# Side-chain edits in a minibinder against a Bacillaceae helix-turn-helix protein

The site on this helix-turn-helix protein from Bacillaceae poses a mixed chemical problem: its helices expose aliphatic side chains close to arginines, glutamines and open backbone groups. A binder has to cover the nonpolar surface without stranding polar atoms away from water.

Target sequence: MELGTTLRRMRRNAGYSQEFFSEKMHMSRSNISKLESNKLDIRGRDLIRWAQETNSQDILIALVCNVDVASAGQMIADTLQSVGTILLGGLI

Starting 63-residue minibinder: SSPEEEAERQFLILFGRNFKDDPDMPPDARRTAAGAIDLARAGADLKVVKKILVRMIAPFHNQ

Modelled complex:
Amino acid sequence: MELGTTLRRMRRNAGYSQEFFSEKMHMSRSNISKLESNKLDIRGRDLIRWAQETNSQDILIALVCNVDVASAGQMIADTLQSVGTILLGGLI
Amino acid sequence: SSPEEEAERQFLILFGRNFKDDPDMPPDARRTAAGAIDLARAGADLKVVKKILVRMIAPFHNQ
């Protein structure tokens, strides 16, 4: 799976160097470089943390769904609202 | 199915495995990822597979 370009974009969009980001992620700089160059597969929890630390969940969802970033932001909002609607529907 | 659809199916399977195989993910999330993978392999509509994966990821948005 070729996530490296997307991971690099997330980090660069947040303005982080690989060295600074390695400290935020508690990973070696070498591992950051390997993940961004597709030489190492990222673990699911680390992928979520990567998106959290770069505030780019919308970019991750856009990649998964093959849609633009604005559409992905709406899908996140719709998903969270749907969970709330299910809870309210169960009470009503 | 088109070559593009098959490439997307394989992407979603591999994406789901990143979560299914990670012991640091909550057990419910790992089961959800496994279910998405099984559906993708069984030929389910990829919109369904994507929705399942988004539902797994979205709660982490503000954590």
């Amino acid at each position: 799976m070729e996530l490296g370009t997307t991971l690099r974009r997330m980090r660069r969009n947040a303005g982080y160097s690989q060295e600074f980001f390695s400290e935020k992620m508690h990973m070696s700089r070498s591992n950051i470089s390997k993940l961004e160059s597709n030489k190492l597969d990222i673990r699911g929890r680390d992928l979520i943390r990567w998106a959290q630390e770069t505030n780019s969940q919308d970019i991750l969802i856009a990649l998964v769904c093959n849609v633009d970033v604005a559409s992905a932001g709406q899908m996140i909002a719709d998903t969270l609202q749907s969970v709330g609607t299910i809870l309210l529907g169960g009470l009503i | 199915s088109s070559p593009e659809e098959e490439a997307e199916r394989q992407f979603l399977i591999l994406f789901g495995r990143n979560f299914k195989d990670d012991p640091d993910m909550p057990p419910d999330a790992r089961r959800t990822a496994a279910g998405a993978i099984d559906l993708a392999r069984a030929g389910a509509d990829l919109k369904v597979v994507k929705k399942i994966l988004v539902r797994m990821i979205a709660p982490f948005h503000n954590q």

All structures and outcomes here are computed, and no binding was measured. Each candidate is made from, and compared with, the best design so far, called the reference.

## 1. F19H and V54Q

Together, F19H and V54Q make predicted binding much weaker. In the reference, binder Phe19 in helix 1 rests against target Gly44, Leu47 and Ile48, while binder Val54 in helix 3 meets target Ile61. The candidate cannot be placed reliably on the target. Both edits bring polar groups to nonpolar contacts, so either could be responsible.

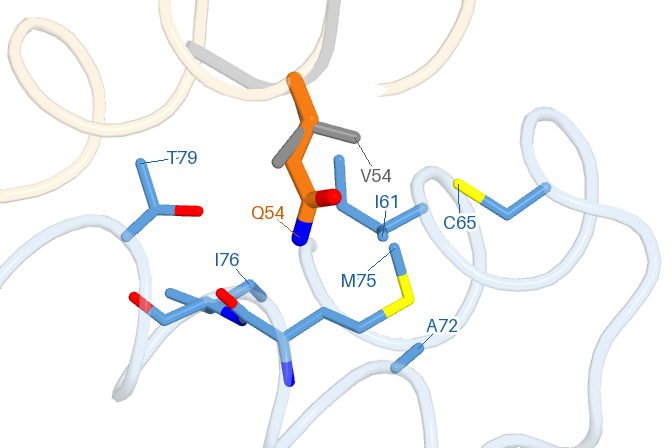
V54Q, overlaid on the reference pose near target Ile61, Cys65 and Ile76, with the old side chain gray, the new one orange and target residues blue. Only one of the repeated predictions is pictured each time, with dashes for its possible hydrogen bonds; the description keeps to bonds found in a majority of the models.

## 2. L14R

For L14R, the likely result is much better binding. Binder Leu14 in helix 1 has no consistent partner, whereas arginine hydrogen-bonds to the backbone of target Met1. Its length and polar tip probably extend the interface, outweighing the loss of a backbone hydrogen bond between binder Gln63 and target Gln52. L14R is carried forward.

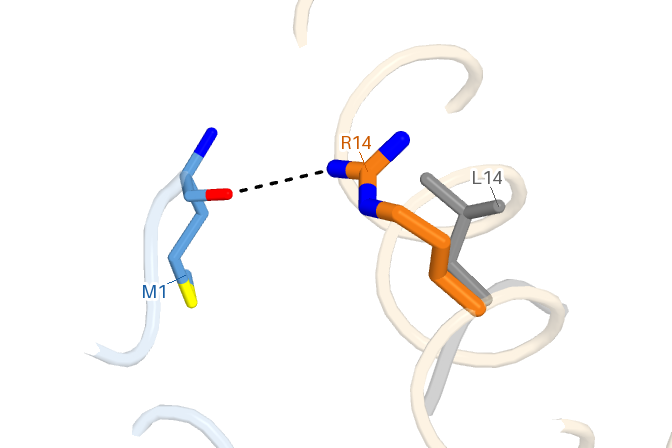
L14R beside target Met1.

## 3. D24N and K50L

With D24N and K50L, binding is expected to be far weaker than the reference's. Binder loop residue Asp24 forms a salt bridge with target Arg43 and a backbone hydrogen bond with Arg45. Binder Lys50 in helix 3 lies against target Cys65 and hydrogen-bonds to its backbone. No dependable complex emerges for the candidate. Each edit removes a charged group, and their effects cannot be separated.

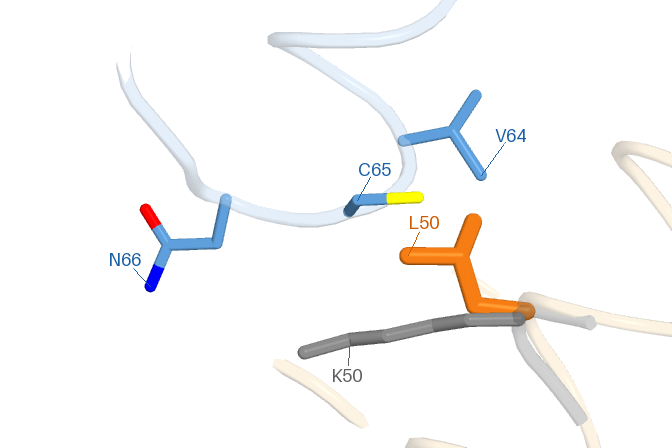
K50L, overlaid on the reference pose, with target Val64, Cys65 and Asn66.

## 4. L12V and D22N

The candidate with L12V and D22N looks, as modelled, like a far worse binder than the reference. Binder Leu12 in helix 1 only grazes target Val64, but binder loop residue Asp22 pairs with target Arg43 and hydrogen-bonds to the backbone of Gly44 and Arg45. The candidate's placement is uncertain. Losing the carboxylate seems the likelier cause, although D22N is not tested alone.

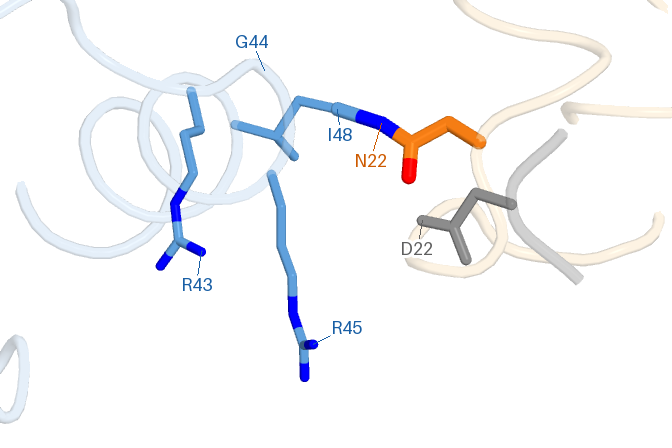
D22N with target Arg43, Gly44, Arg45 and Ile48.

## 5. K50W

K50W makes computed binding much weaker. Binder Lys50 reaches the backbone of target Cys65 with a slender, flexible side chain, and with tryptophan there the model finds no convincing arrangement. A rigid indole may be too bulky, or unable to reproduce that hydrogen bond.

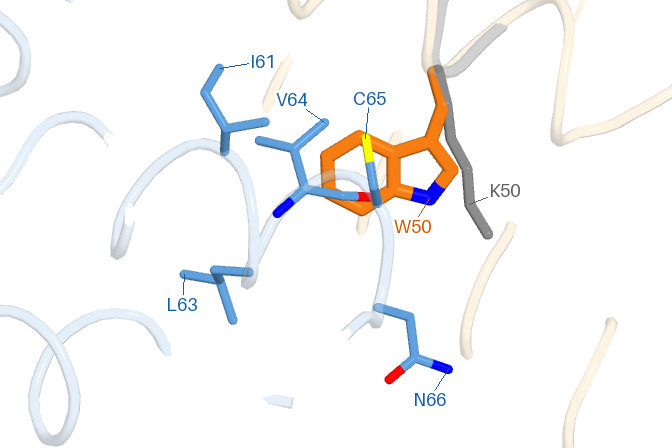
K50W, overlaid on the reference pose, near target Val64, Cys65 and Asn66.

## 6. F60L

In brief, F60L is predicted to improve binding. Binder Phe60 in helix 3 contacts target Ile48 and makes a backbone hydrogen bond with target Gln52. Leucine keeps the Ile48 contact, and the bond to Gln52 passes to binder His61, which loses contact with target Ile76. Binder Asp24 gains a salt bridge with target Arg45, and binder Met25 reaches target Gly44. The smaller side chain may let the binder's loop settle closer. F60L joins the reference.

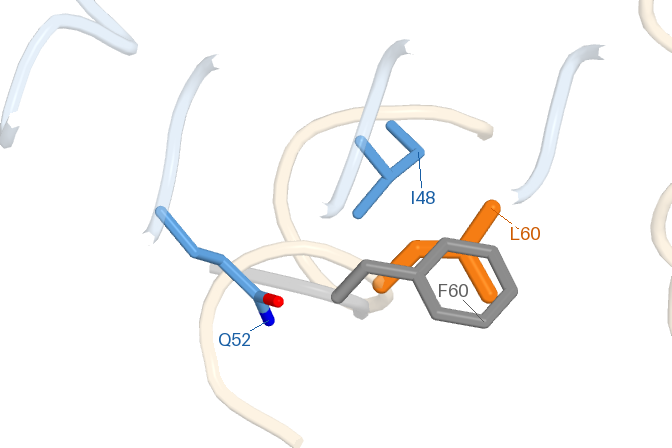
F60L with target Ile48 and Gln52.

## 7. F11L

For F11L, we expect much weaker binding than the reference's. Binder Phe11 in helix 1 spans target Met1, Leu3 and Leu63. Leucine loses Leu3 and only brushes the others, suggesting that this patch needs the reach and breadth of the ring as well as its hydrophobicity.

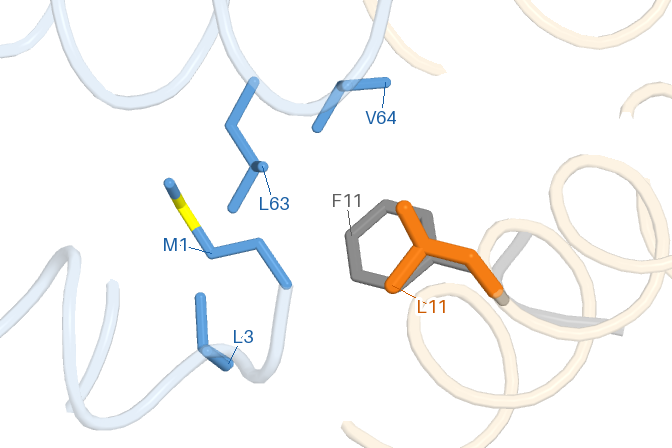
F11L with target Met1, Leu3, Leu63 and Val64.

## 8. A58T

The A58T candidate looks much worse than the reference in the prediction. Binder Ala58 in helix 3 touches target Leu80 and makes a backbone hydrogen bond with target Gln57; threonine only skims target Ile61. Elsewhere, binder Phe11 loses target Leu3, binder Phe19 loses target Leu47, and the salt bridge to target Arg45 disappears, although binder Met25 and Ile57 gain contacts. A hydroxyl in these largely nonpolar surroundings may shift the whole binder.

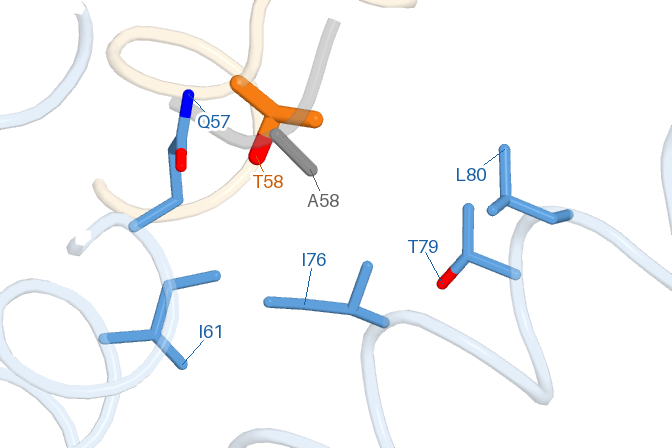
A58T with target Gln57, Ile61 and Leu80.

## 9. N18E

N18E weakens modelled binding sharply. Binder Asn18 in helix 1 shares a backbone-to-backbone hydrogen bond with target Gly44, which glutamate hardly contacts. Binder Phe11 also loses target Leu3 and binder Met25 loses Gly44, while binder Ile57 gains target Leu60. Because the lost bond involves only main-chain atoms, the longer, charged side chain probably acts indirectly, by hindering close approach.

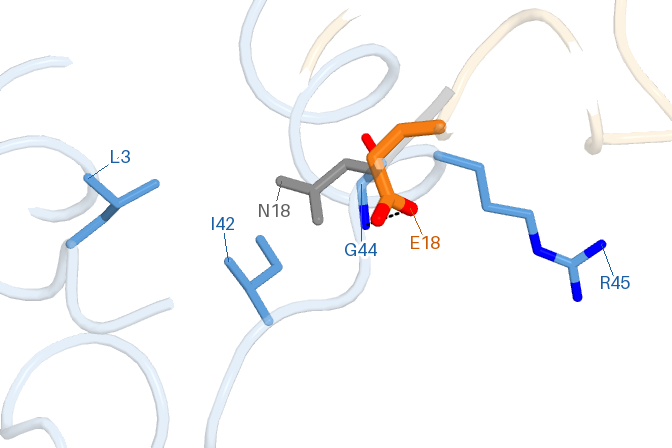
N18E with target Leu3, Ile42, Gly44 and Arg45.

## 10. F19L

The forecast for F19L is much worse binding. Leucine at binder position 19 still meets target Gly44 and Ile48 but misses Leu47. The adjoining binder loop also loosens: Asp22 loses its packing against target Arg43 and its hydrogen bond to target Gly44, and Met25 parts from that glycine. The ring appears both to fill this patch and to position the loop.

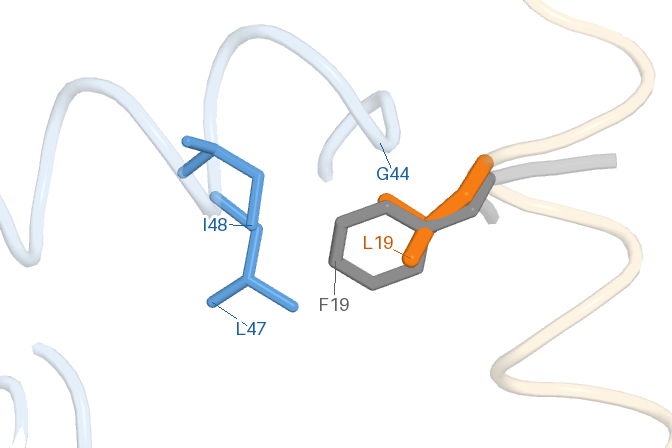
F19L with target Gly44, Leu47 and Ile48.

## 11. D22E

With D22E, expected binding falls far below the reference's. Binder Asp22 engages target Arg43 and the backbone of Gly44 and Arg45 at once, whereas the glutamate candidate has no well-defined binding mode. Charge is conserved, so the extra methylene probably carries the carboxylate out of register.

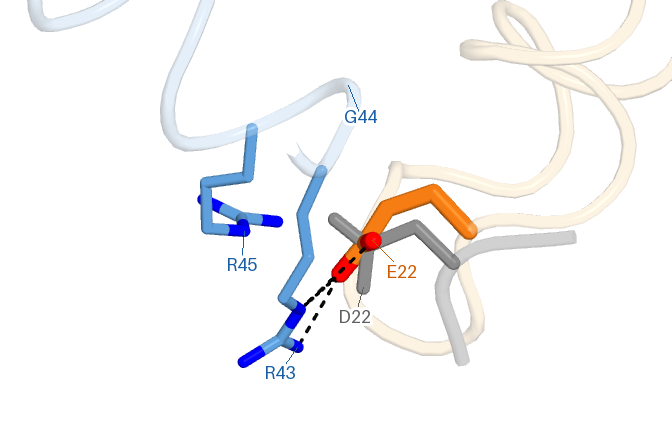
D22E with target Arg43, Gly44 and Arg45.

## 12. F19N and L60M

The candidate with F19N and L60M is modelled as a far poorer binder than the reference. Binder Phe19 and binder Leu60 both contact target Ile48 in the reference, but the new complex is too uncertain to interpret. Since F19L alone is damaging, a small, polar asparagine is a plausible cause; the contribution of methionine is unknown.

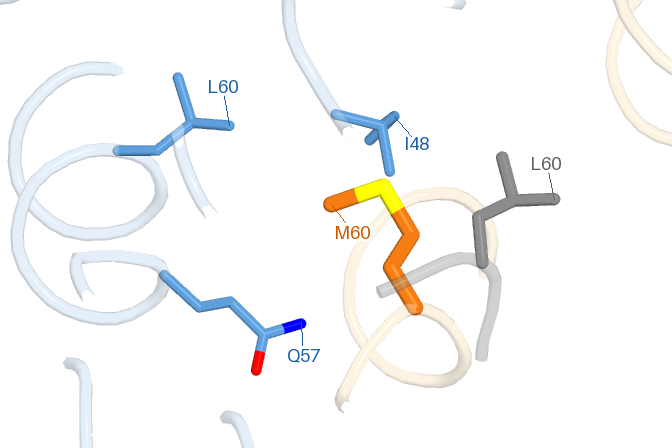
Binder edit L60M, overlaid on the reference pose, with target Ile48, Gln57 and Leu60.

## 13. A58V and P59V

A58V and P59V together make predicted binding stronger. In helix 3, binder Val58 gives up alanine's backbone hydrogen bond with target Gln57 but covers target Ile76 and Thr79 as well as Leu80. Binder position 59 stays peripheral, trading a glancing contact with target Leu80 for one with Val83, and binder Leu12 loses target Val64. Valine resembles threonine without the hydroxyl, which may suit position 58, while replacing proline may steady the helix. Neither edit is isolated, and both are carried forward.

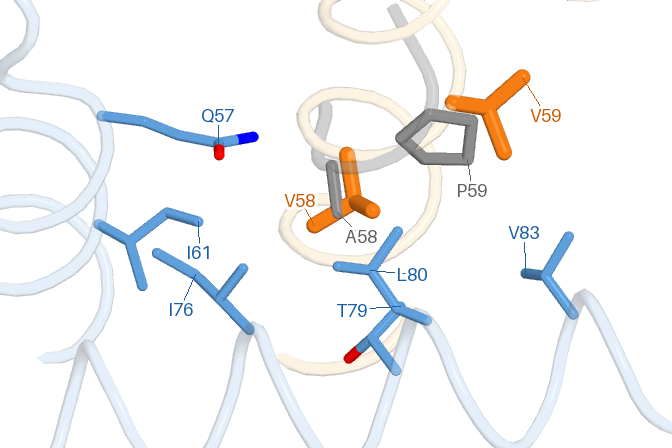
A58V and P59V with target Ile76, Thr79, Leu80 and Val83.

## 14. I57L and H61F

For I57L and H61F, the prediction is essentially no change in binding. In helix 3, binder Leu57 meets target Ile61 just as isoleucine does. Binder His61 lies against target Gln52 and Gln57; phenylalanine keeps the backbone bond to Gln52 and spreads over target Ile48, Ala51, Gln57, Leu60 and Ile61. The contacts do not explain why this broader coverage brings no gain. Neither edit is kept.

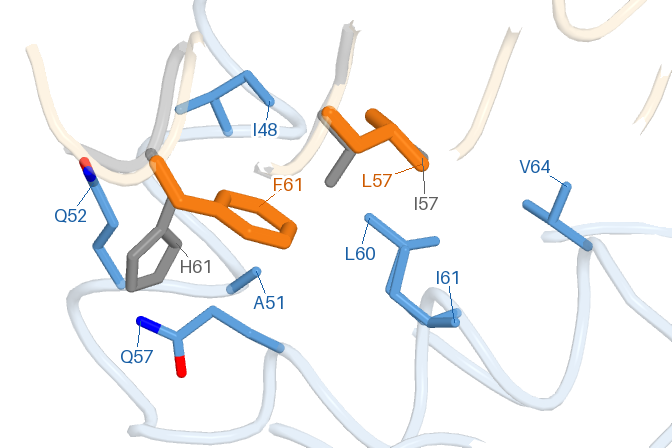
H61F and I57L with target Ile48, Ala51, Gln52, Gln57, Leu60 and Ile61.

## 15. A40L

With A40L, we expect binding on par with the reference's. Binder position 40 lies in helix 2, where neither side chain makes lasting contact with the target. Binder Leu12 regains target Val64 while binder Phe15 loses target Leu60. The reference is retained.

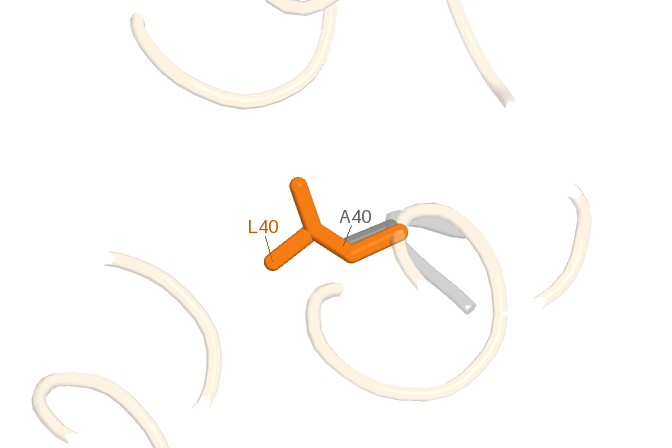
A40L, with no target residue near enough to draw.

## 16. F19K

The F19K candidate looks like a much weaker binder than the reference in the model. Lysine replaces the binder ring that covers target Gly44, Leu47 and Ile48, and no reliable complex results. As with the other replacements here, losing the phenyl group probably matters, and a positive charge near target Arg43 and Arg45 may add to the cost.

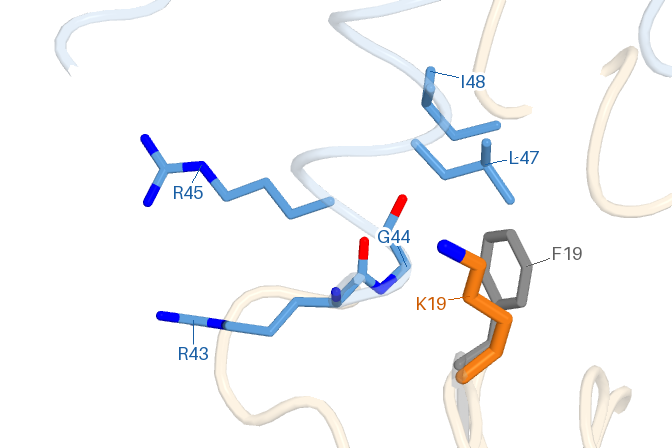
F19K, overlaid on the reference pose, with target Arg43, Gly44, Arg45, Leu47 and Ile48.

## Overall design and site preferences

Candidate 13 ranks best overall. It carries L14R, F60L, A58V and P59V, has a confidently modelled interface, and is predicted to bind far better than the start.

Final sequence: SSPEEEAERQFLIRFGRNFKDDPDMPPDARRTAAGAIDLARAGADLKVVKKILVRMIVVLHNQ

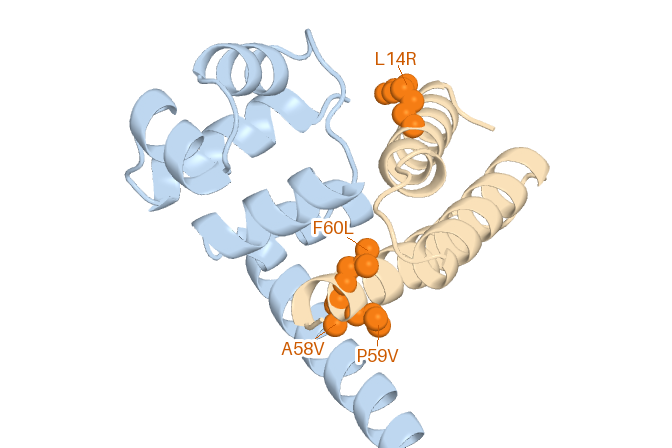
The final complex, with the target pale blue, the binder pale orange and side chains that differ from the start as orange spheres.

The predictions favor phenylalanine at binder positions 11 and 19, which together with the unvaried Phe15 cover target Leu3, Leu47, Ile48, Leu63 and Val64. Around this core they favor short polar side chains, binder Asn18 and Asp22, against target Arg43 to Arg45, with binder Asp24 adding salt bridges. Long, flexible donors, binder Arg14 and Lys50, suit the target backbone at Met1 and Cys65. In binder helix 3, the preference is for leucine at 60 and for valines at 58 and 59 taken together. The binder changes they disfavor are shrinking either tested phenylalanine in helix 1, polar groups at 19 or 58, glutamate at 18 or 22, and a bulky ring at 50.